# Mutating a minibinder against bacterial beta-hydroxyacyl-ACP dehydratase

Target, beta-hydroxyacyl-ACP dehydratase: MGSPASKRGGESVRFFMIDRITRWEVGKCAEGLKNVALSEDFFDDHFPRRPVMPGVLLIEGMAQLSGLLLEASLREKFQRDAKAILTILDKVKFRDMVKPGEMLVYSTELVSLNELSGKVMVKATREGRLIASTGMVFSFKYVDDPKLEEKRRGLLDIWMGKHDA

Starting binder: MSKREQILEELIKIGEELLEEAEESGKDAEFYKRNLRRNIRGYRKILELVRRGEDEGISDSEMAAVFEAAFSLFYAVKDFLN

Structure prediction before any mutation:
Amino acid sequence: MGSPASKRGGESVRFFMIDRITRWEVGKCAEGLKNVALSEDFFDDHFPRRPVMPGVLLIEGMAQLSGLLLEASLREKFQRDAKAILTILDKVKFRDMVKPGEMLVYSTELVSLNELSGKVMVKATREGRLIASTGMVFSFKYVDDPKLEEKRRGLLDIWMGKHDA
Amino acid sequence: MSKREQILEELIKIGEELLEEAEESGKDAEFYKRNLRRNIRGYRKILELVRRGEDEGISDSEMAAVFEAAFSLFYAVKDFLN
């Protein structure tokens, strides 16, 4: 399953800290875009209004994309559902600062995966230039909500267990 | 009704139920409620496109990402409320 090669700009549906997922290869890699705005929600909730994105929030965006990839990869390979919890940052590097109005591309690649943990190598770039990179290790917290799990499985049966349209 | 339509309708329903749970919990869940509201709006926009047959520009990979992101948020909300 391949990712779309390109997108026309403009149309964005925001589901979490990543504005748009642009590449999604379960078991392998993912890519997402983040427009760094003077966004009310982002700066209002975690930090006083500042014109520069803190490094910890860069890490949070990178971790969200990586966690989603790992959770999906766990489900594909092991048929298990879990939340991926970031536990270790490995060789974190910050090369530049990010200001409002800039667009980041987060890229994450699966390094290893088992039922207990997953590791990725993840980068943030701006116009092809590296802004930040790190290895990340996640531990899996397995969910135990039977009603939500039943709903999820029902939807998966509709979508993935029956064939793509 | 298409697969995409069925999935998106259920995502909205689950999200709205969780939003109610968060509102009734008595906990300081504003971060989770804000994310639920934002995501539900996104699902509705995609659903509108699907209902009009205008969703050809959305790949199956992007729809899969929407589904995965939705349940990641739902589990996080349930974990917080427990």
């Amino acid at each position: 399953m391949g990712s779309p090669a390109s997108k026309r700009g403009g149309e964005s549906v925001r589901f979490f800290m990543i504005d748009r997922i642009t590449r999604w290869e379960v078991g392998k890699c993912a890519e997402g875009l983040k427009n760094v705005a003077l966004s009310e929600d982002f700066f209002d909730d975690h930090f006083p209004r500042r014109p520069v994105m803190p490094g910890v929030l860069l890490i949070e965006g990178m971790a969200q994309l990586s966690g989603l990839l790992l959770e999906a990869s766990l489900r594909e390979k092991f048929q298990r559902d879990a939340k991926a919890i970031l536990t270790i940052l490995d060789k974190v590097k910050f090369r530049d600062m990010v200001k409002p109005g800039e667009m980041l591309v987060y890229s994450t690649e699966l390094v290893s995966l088992n039922e207990l943990s997953g590791k990725v190598m993840v980068k943030a770039t701006r116009e092809g230039r590296l802004i930040a990179s790190t290895g990340m290790v996640f531990s899996f917290k397995y969910v135990d909500d039977p009603k939500l799990e039943e709903k999820r499985r029902g939807l998966l049966d509709i979508w993935m267990g029956k064939h793509d349209a | 009704m298409s697969k995409r339509e069925q999935i998106l309708e259920e995502l909205i329903k689950i999200g709205e139920e969780l939003l109610e749970e968060a509102e009734e919990s008595g906990k300081d869940a504003e971060f989770y409620k804000r994310n639920l509201r934002r995501n539900i709006r996104g699902y509705r926009k995609i659903l509108e496109l699907v209902r009009r047959g205008e969703d050809e520009g959305i790949s199956d990979s992007e729809m899969a990402a929407v589904f995965e992101a939705a349940f990641s948020l739902f589990y996080a909300v349930k974990d917080f409320l427990n």

Every structure and binding effect described here was computed, not measured.

## Helix 3 and its neighbouring helices

The first candidate carried R to Y at position 38, E to A at position 68 and F to V at position 71, and was predicted to fall far short of the starting design. Binder E68 had formed a salt bridge with target R75, F71 had rested against target L148, R152 and L155, and R38 against target R14. No reliable pose emerged, but losing both a charge pair and a broad hydrophobic ring plausibly hurt.

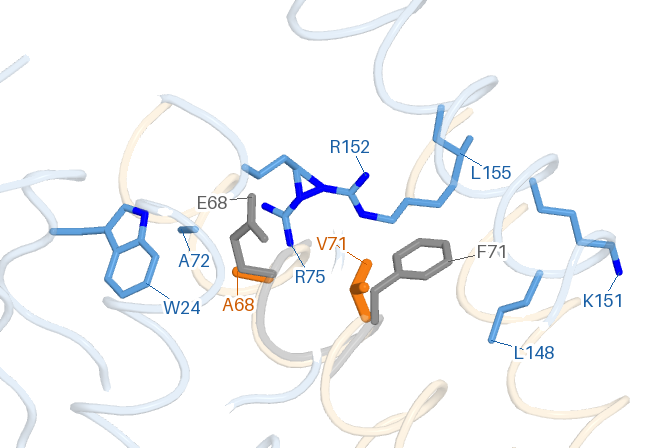
E to A at position 68 and F to V at position 71, overlaid on the earlier pose near target R75 and L155, with old side chains gray, new ones orange and target residues blue. Each close-up shows one of several predicted models, with close polar atoms joined by dashes; only those that persist from model to model count as bonds in the text.

For predicted binding, combining N to S at position 39, A to V at position 65 and K to L at position 78 was harmful. Binder N39 had hydrogen-bonded to the backbone of target F15, A65 had nestled against target I21 and W24, and K78 had paired with target D145. Leucine could not keep that salt bridge, though an uncertain pose left the cause open.

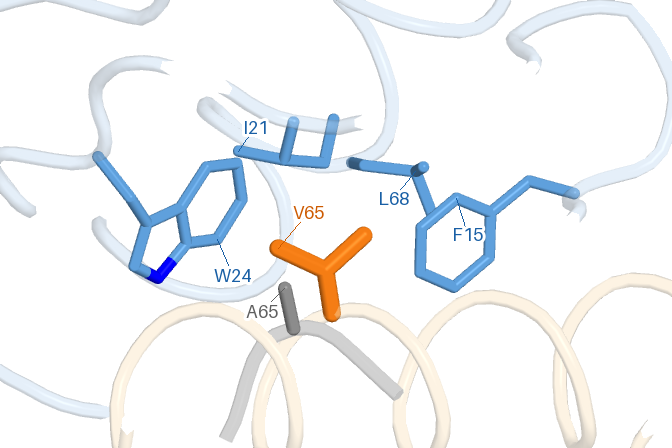
A to V at position 65, near target I21, W24 and L68.

With E to Q at position 17, N to H at position 39 and A to S at position 69, the complex was expected to form less readily. The candidate could not be placed with confidence. Possible costs were neutralizing the partner of target K151 and putting a hydroxyl where alanine had met the nonpolar target L68.

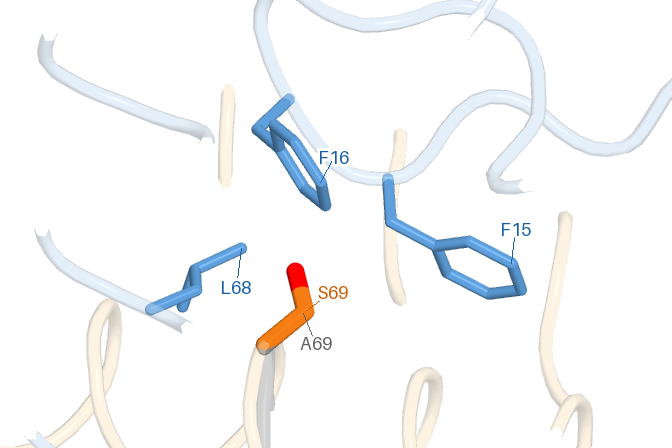
A to S at position 69, overlaid on the earlier pose near target F15, F16 and L68.

A candidate with F to Y at position 31, E to D at position 62 and E to R at position 68 underperformed the working design in the prediction. The glutamates had paired with target R20 and R75, respectively. The new pose was unresolved, but arginine at 68 may have repelled target R75.

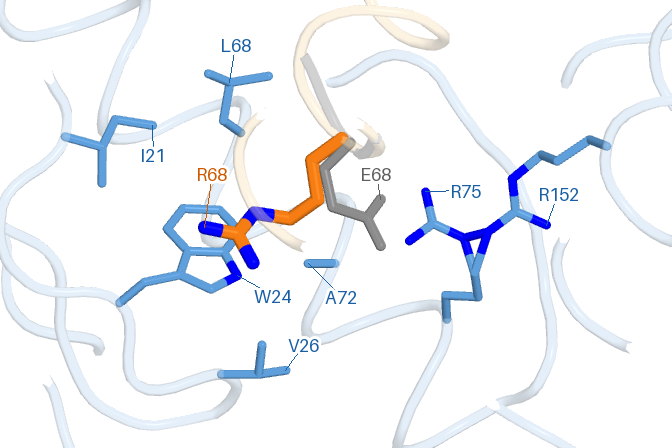
E to R at position 68, overlaid on the earlier pose near target W24, R75 and R152.

Together, L to G at position 11, G to A at position 42 and A to H at position 65 harmed modelled binding. Binder L11 and G42 had only grazed the target. With no dependable pose, the explanations were tentative: glycine may have loosened helix 1, and histidine may have crowded target I21 and W24.

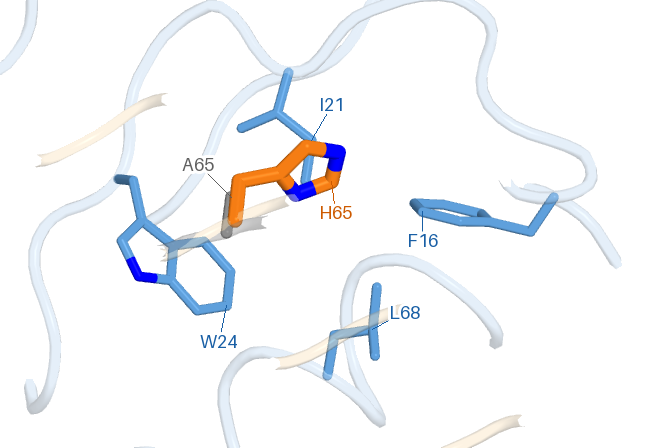
A to H at position 65, overlaid on the earlier pose near target I21 and W24.

## Along the target surface from V143 to W159

After F to Y at position 31, Y to F at position 75 and A to S at position 76, the complex was predicted to form far more readily. The ring at 75 kept target V143 and L148 and traded target R152 for D81 and E149, so dropping the hydroxyl perhaps let it seat better. Binder Y31 and S76 made only glancing contact, while S61 gained a hydrogen bond to the backbone of target W24. No mutation could be credited alone, and all three entered the working design.

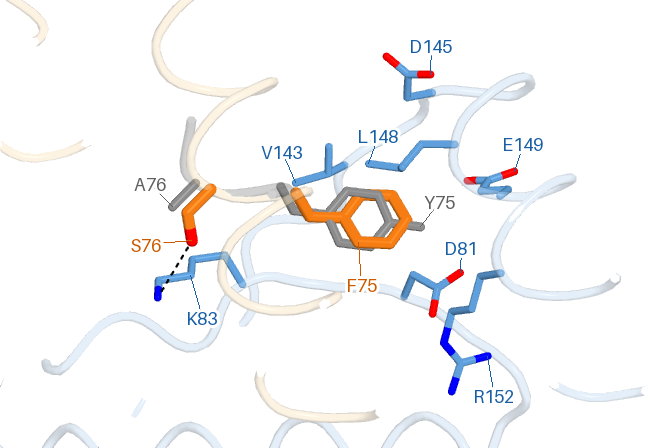
Y to F at position 75 and A to S at position 76, near target D81, K83, V143 and L148.

The next candidate combined K to W at position 3, K to S at position 45 and F to W at position 75, and its computed binding fell far below the working design's. Binder K3 had only brushed the target, and K45 had no lasting contact. That cast suspicion on the larger ring beside target V143 and L148, although no trustworthy pose confirmed it.

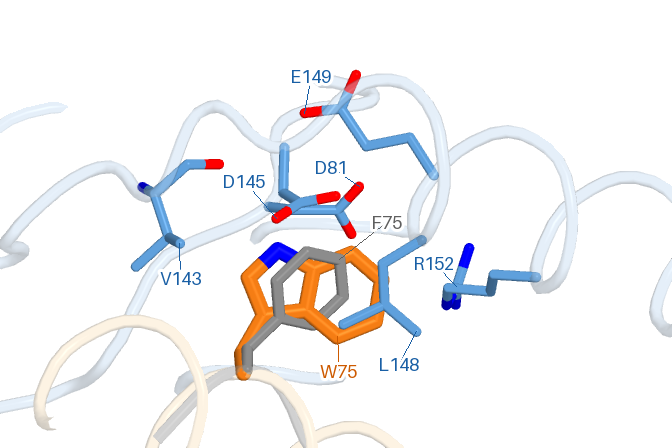
F to W at position 75, overlaid on the earlier pose near target V143, L148 and E149.

For predicted binding, K to G at position 3, A to G at position 64 and F to Q at position 67 were very harmful as a set. Binder F67 had lain against target R152, L155 and L156. The pose became uncertain; polar glutamine probably suited those leucines poorly, and the glycines may have destabilized their helices.

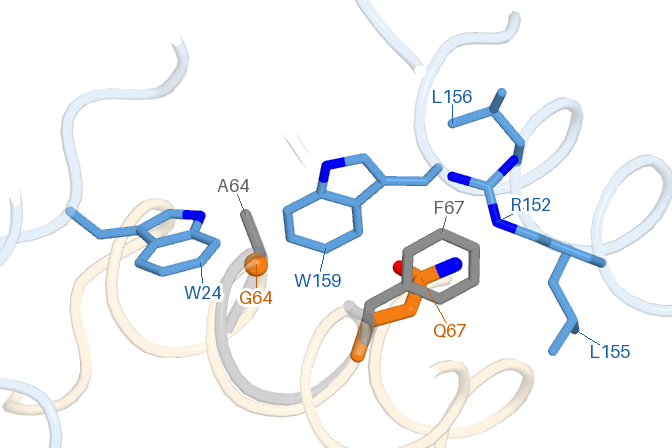
F to Q at position 67 and A to G at position 64, overlaid on the earlier pose near target L155, L156 and W159.

Given R to Q at position 52, E to L at position 62 and M to F at position 63, the complex was expected to form far less readily. Binder M63 had touched target W159, while R52 had no regular partner. The new contacts could not be trusted, but leucine's inability to pair with target R20 offered one explanation.

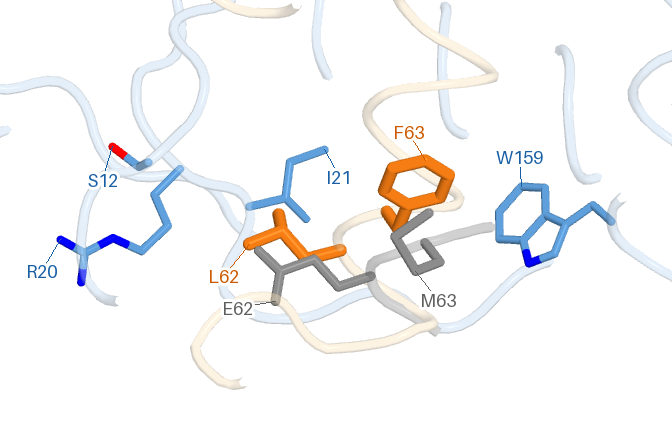
E to L at position 62 and M to F at position 63, near target R20 and W159.

## The edges of the interface

A candidate bearing M to L at position 1, S to D at position 2 and R to A at position 4 was predicted to underperform the working design. Of these residues, only R4 had reached the target, lightly, at W159. That contact vanished, as did the bond from binder S61 to target W24, but the local contacts explained little.

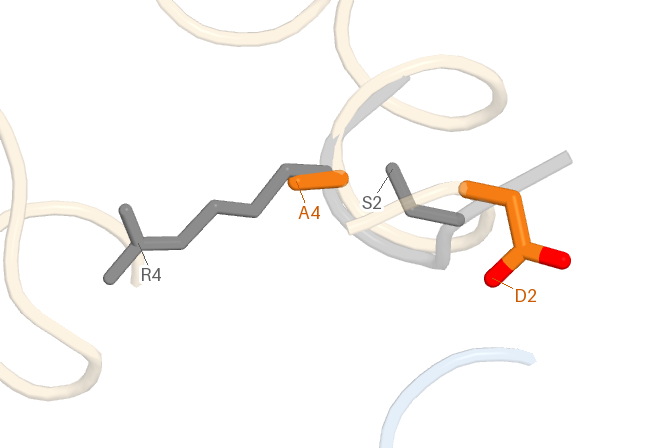
S to D at position 2 and R to A at position 4, with the old binder overlaid on the new pose and no target residue close enough to draw.

For modelled binding, the combination of I to V at position 58, S to Y at position 76 and D to Y at position 79 was detrimental. Binder Y76 gained packing against target F15 and K83, but Y79 replaced a salt bridge to target K141 with a hydrogen bond, and binder S61 lost its bond to target W24. The added aromatic surface apparently did not compensate.

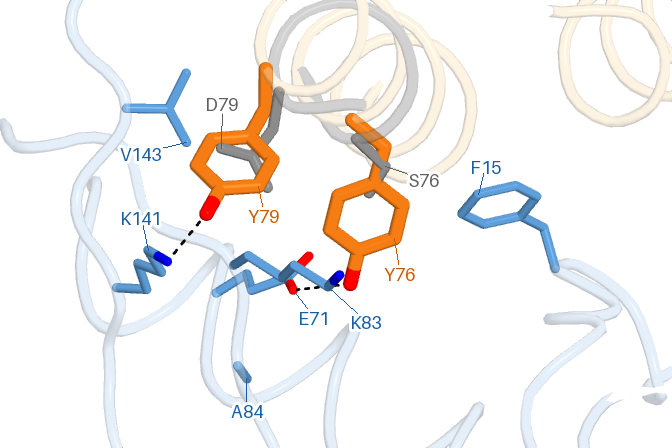
S to Y at position 76 and D to Y at position 79, near target F15, K83 and K141.

## Around target W24 and W159

With L to I at position 18, G to D at position 42 and E to D at position 68, the complex was predicted to assemble far more readily. The shorter acid at 68 gave up salt bridges to target R75 and R152 but hydrogen-bonded to target W24 and made a backbone hydrogen bond with target R75. Fit may have mattered more here than charge pairing, though the mutation was not isolated. Binder I18 skimmed target L148, and D42 had no stable contact. All three were carried forward.

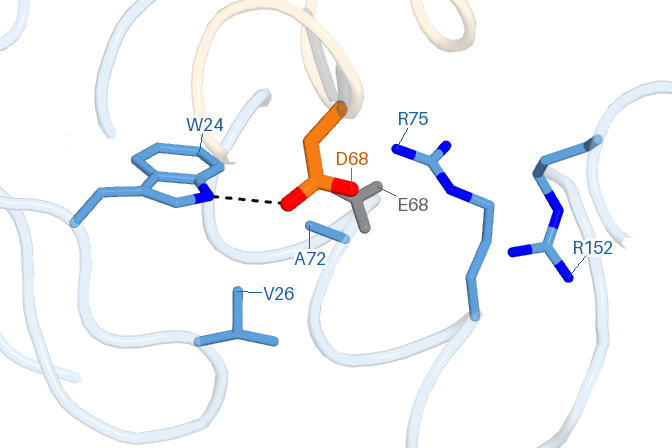
E to D at position 68, near target W24, A72, R75 and R152.

The candidate with E to V at position 10, D to Y at position 42 and A to W at position 65 trailed the working design in computed binding. Binder V10 still met target L155, W65 still met target I21 and W24, and Y42 stayed unengaged. The unchanged partners left the result unexplained, though tryptophan may have been too bulky.

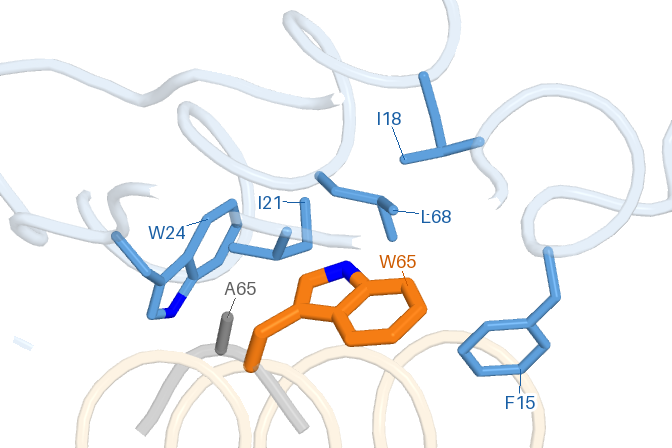
A to W at position 65, near target I21, W24 and L68.

Taken together, N to D at position 39, S to Y at position 61 and F to I at position 67 greatly harmed predicted binding. Binder Y61 leaned on target I21 and W24 without serine's hydrogen bond, I67 exchanged target R152 for W159, and D39 grazed target R14. The binder shifted and its D68 lost hold of target W24 and A72, suggesting that the disruption spread along helix 3.

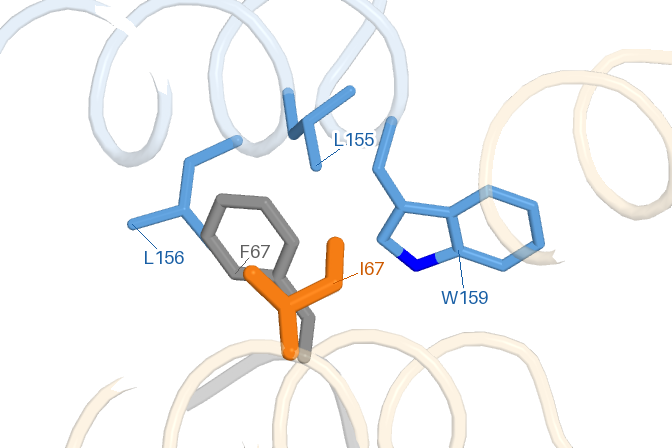
F to I at position 67, with the old binder overlaid on the new pose near target L155, L156 and W159.

Following M to F at position 63, A to S at position 64 and D to A at position 79, the complex was expected to form more readily. Target W159 now met binder F63 and D60 and hydrogen-bonded to S64, an arrangement suited to an indole's flat face and polar NH. This may have outweighed the lost salt bridge to target K141, while A79 still touched target V143. All three joined the working design, including F63, previously part of a losing combination.

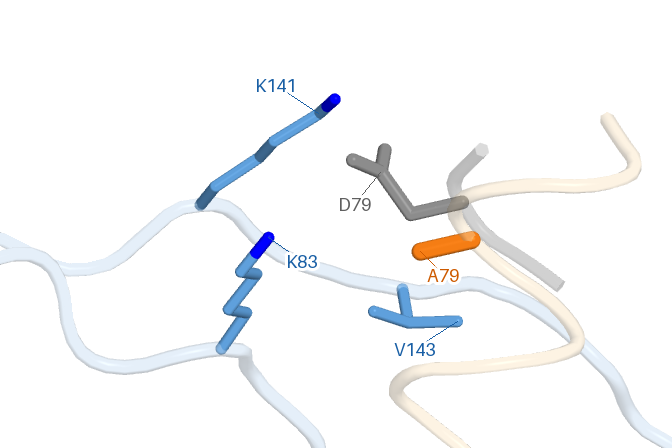
D to A at position 79, near target K83, K141 and V143.

A candidate carrying F to I at position 63, S to E at position 64 and F to L at position 67 was predicted to perform far below the working design. Binder I63 and E64 still touched target W159, but the hydrogen bond was gone. Binder L67 kept target L155 and lost R152 and L156, suggesting that leucine could not span the patch as the ring had.

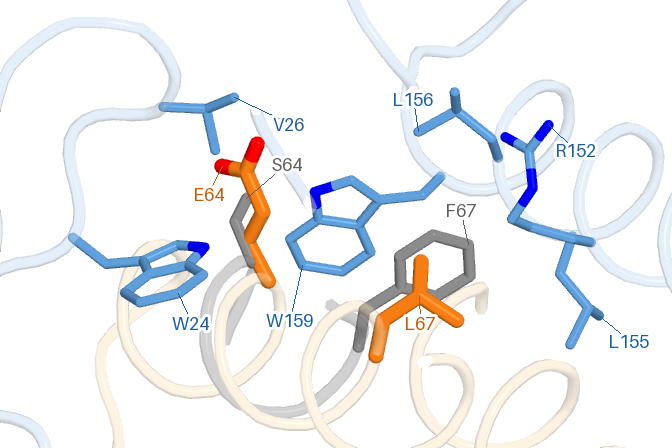
F to L at position 67 and S to E at position 64, near target R152, L155, L156 and W159.

For computed binding, R to M at position 4, I to V at position 18 and E to Y at position 62 were jointly very damaging. Binder M4 kept target W159, but V18 no longer reached target L148, and Y62 lost the salt bridge to target R20. Hydrogen bonds from helix 3 to target W24 and R75 also disappeared, and new helix 2 contacts apparently could not replace them.

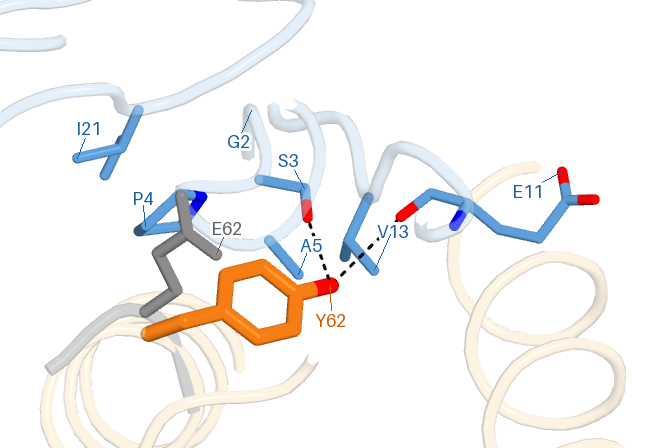
E to Y at position 62, near target E11, V13 and I21.

## The whole interface

The best design, predicted to bind far better than the start and with a confidently modelled interface, carried the new residues I18, Y31, D42, F63, S64, D68, F75, S76 and A79.

Final binder: MSKREQILEELIKIGEEILEEAEESGKDAEYYKRNLRRNIRDYRKILELVRRGEDEGISDSEFSAVFDAAFSLFFSVKAFLN

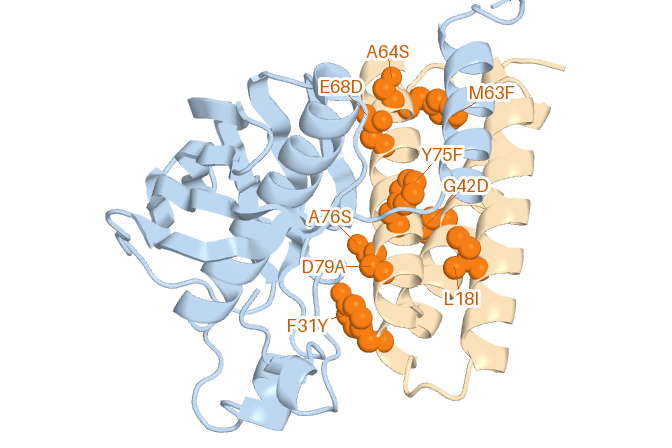
The final complex, with the target pale blue, the binder pale orange and side chains that differ from the start as orange spheres.

Because mutations came in groups, each positional preference remained an inference. The predictions favored an interface carried by binder helix 3, with phenylalanines at 63, 67, 71 and 75 covering target W159, L156, L155, L148 and V143. They also favored short polar side chains: binder S61 and D68 bonded to target W24, S64 to target W159, and S72 to target E71 and R75. Alanine suited position 65, and binder E62, E17 and K78 retained salt bridges to target R20, K151 and D145, respectively. Helix 1 added packing from target L148 to W159, while binder Y31 and R38 held the backbone of the target loop around F15.

The predictions disfavored combinations that removed the ring at 67 or 71, enlarged 65, put tryptophan at 75, replaced the glutamate at 62, removed the acid at 68 or introduced glycine into a helix.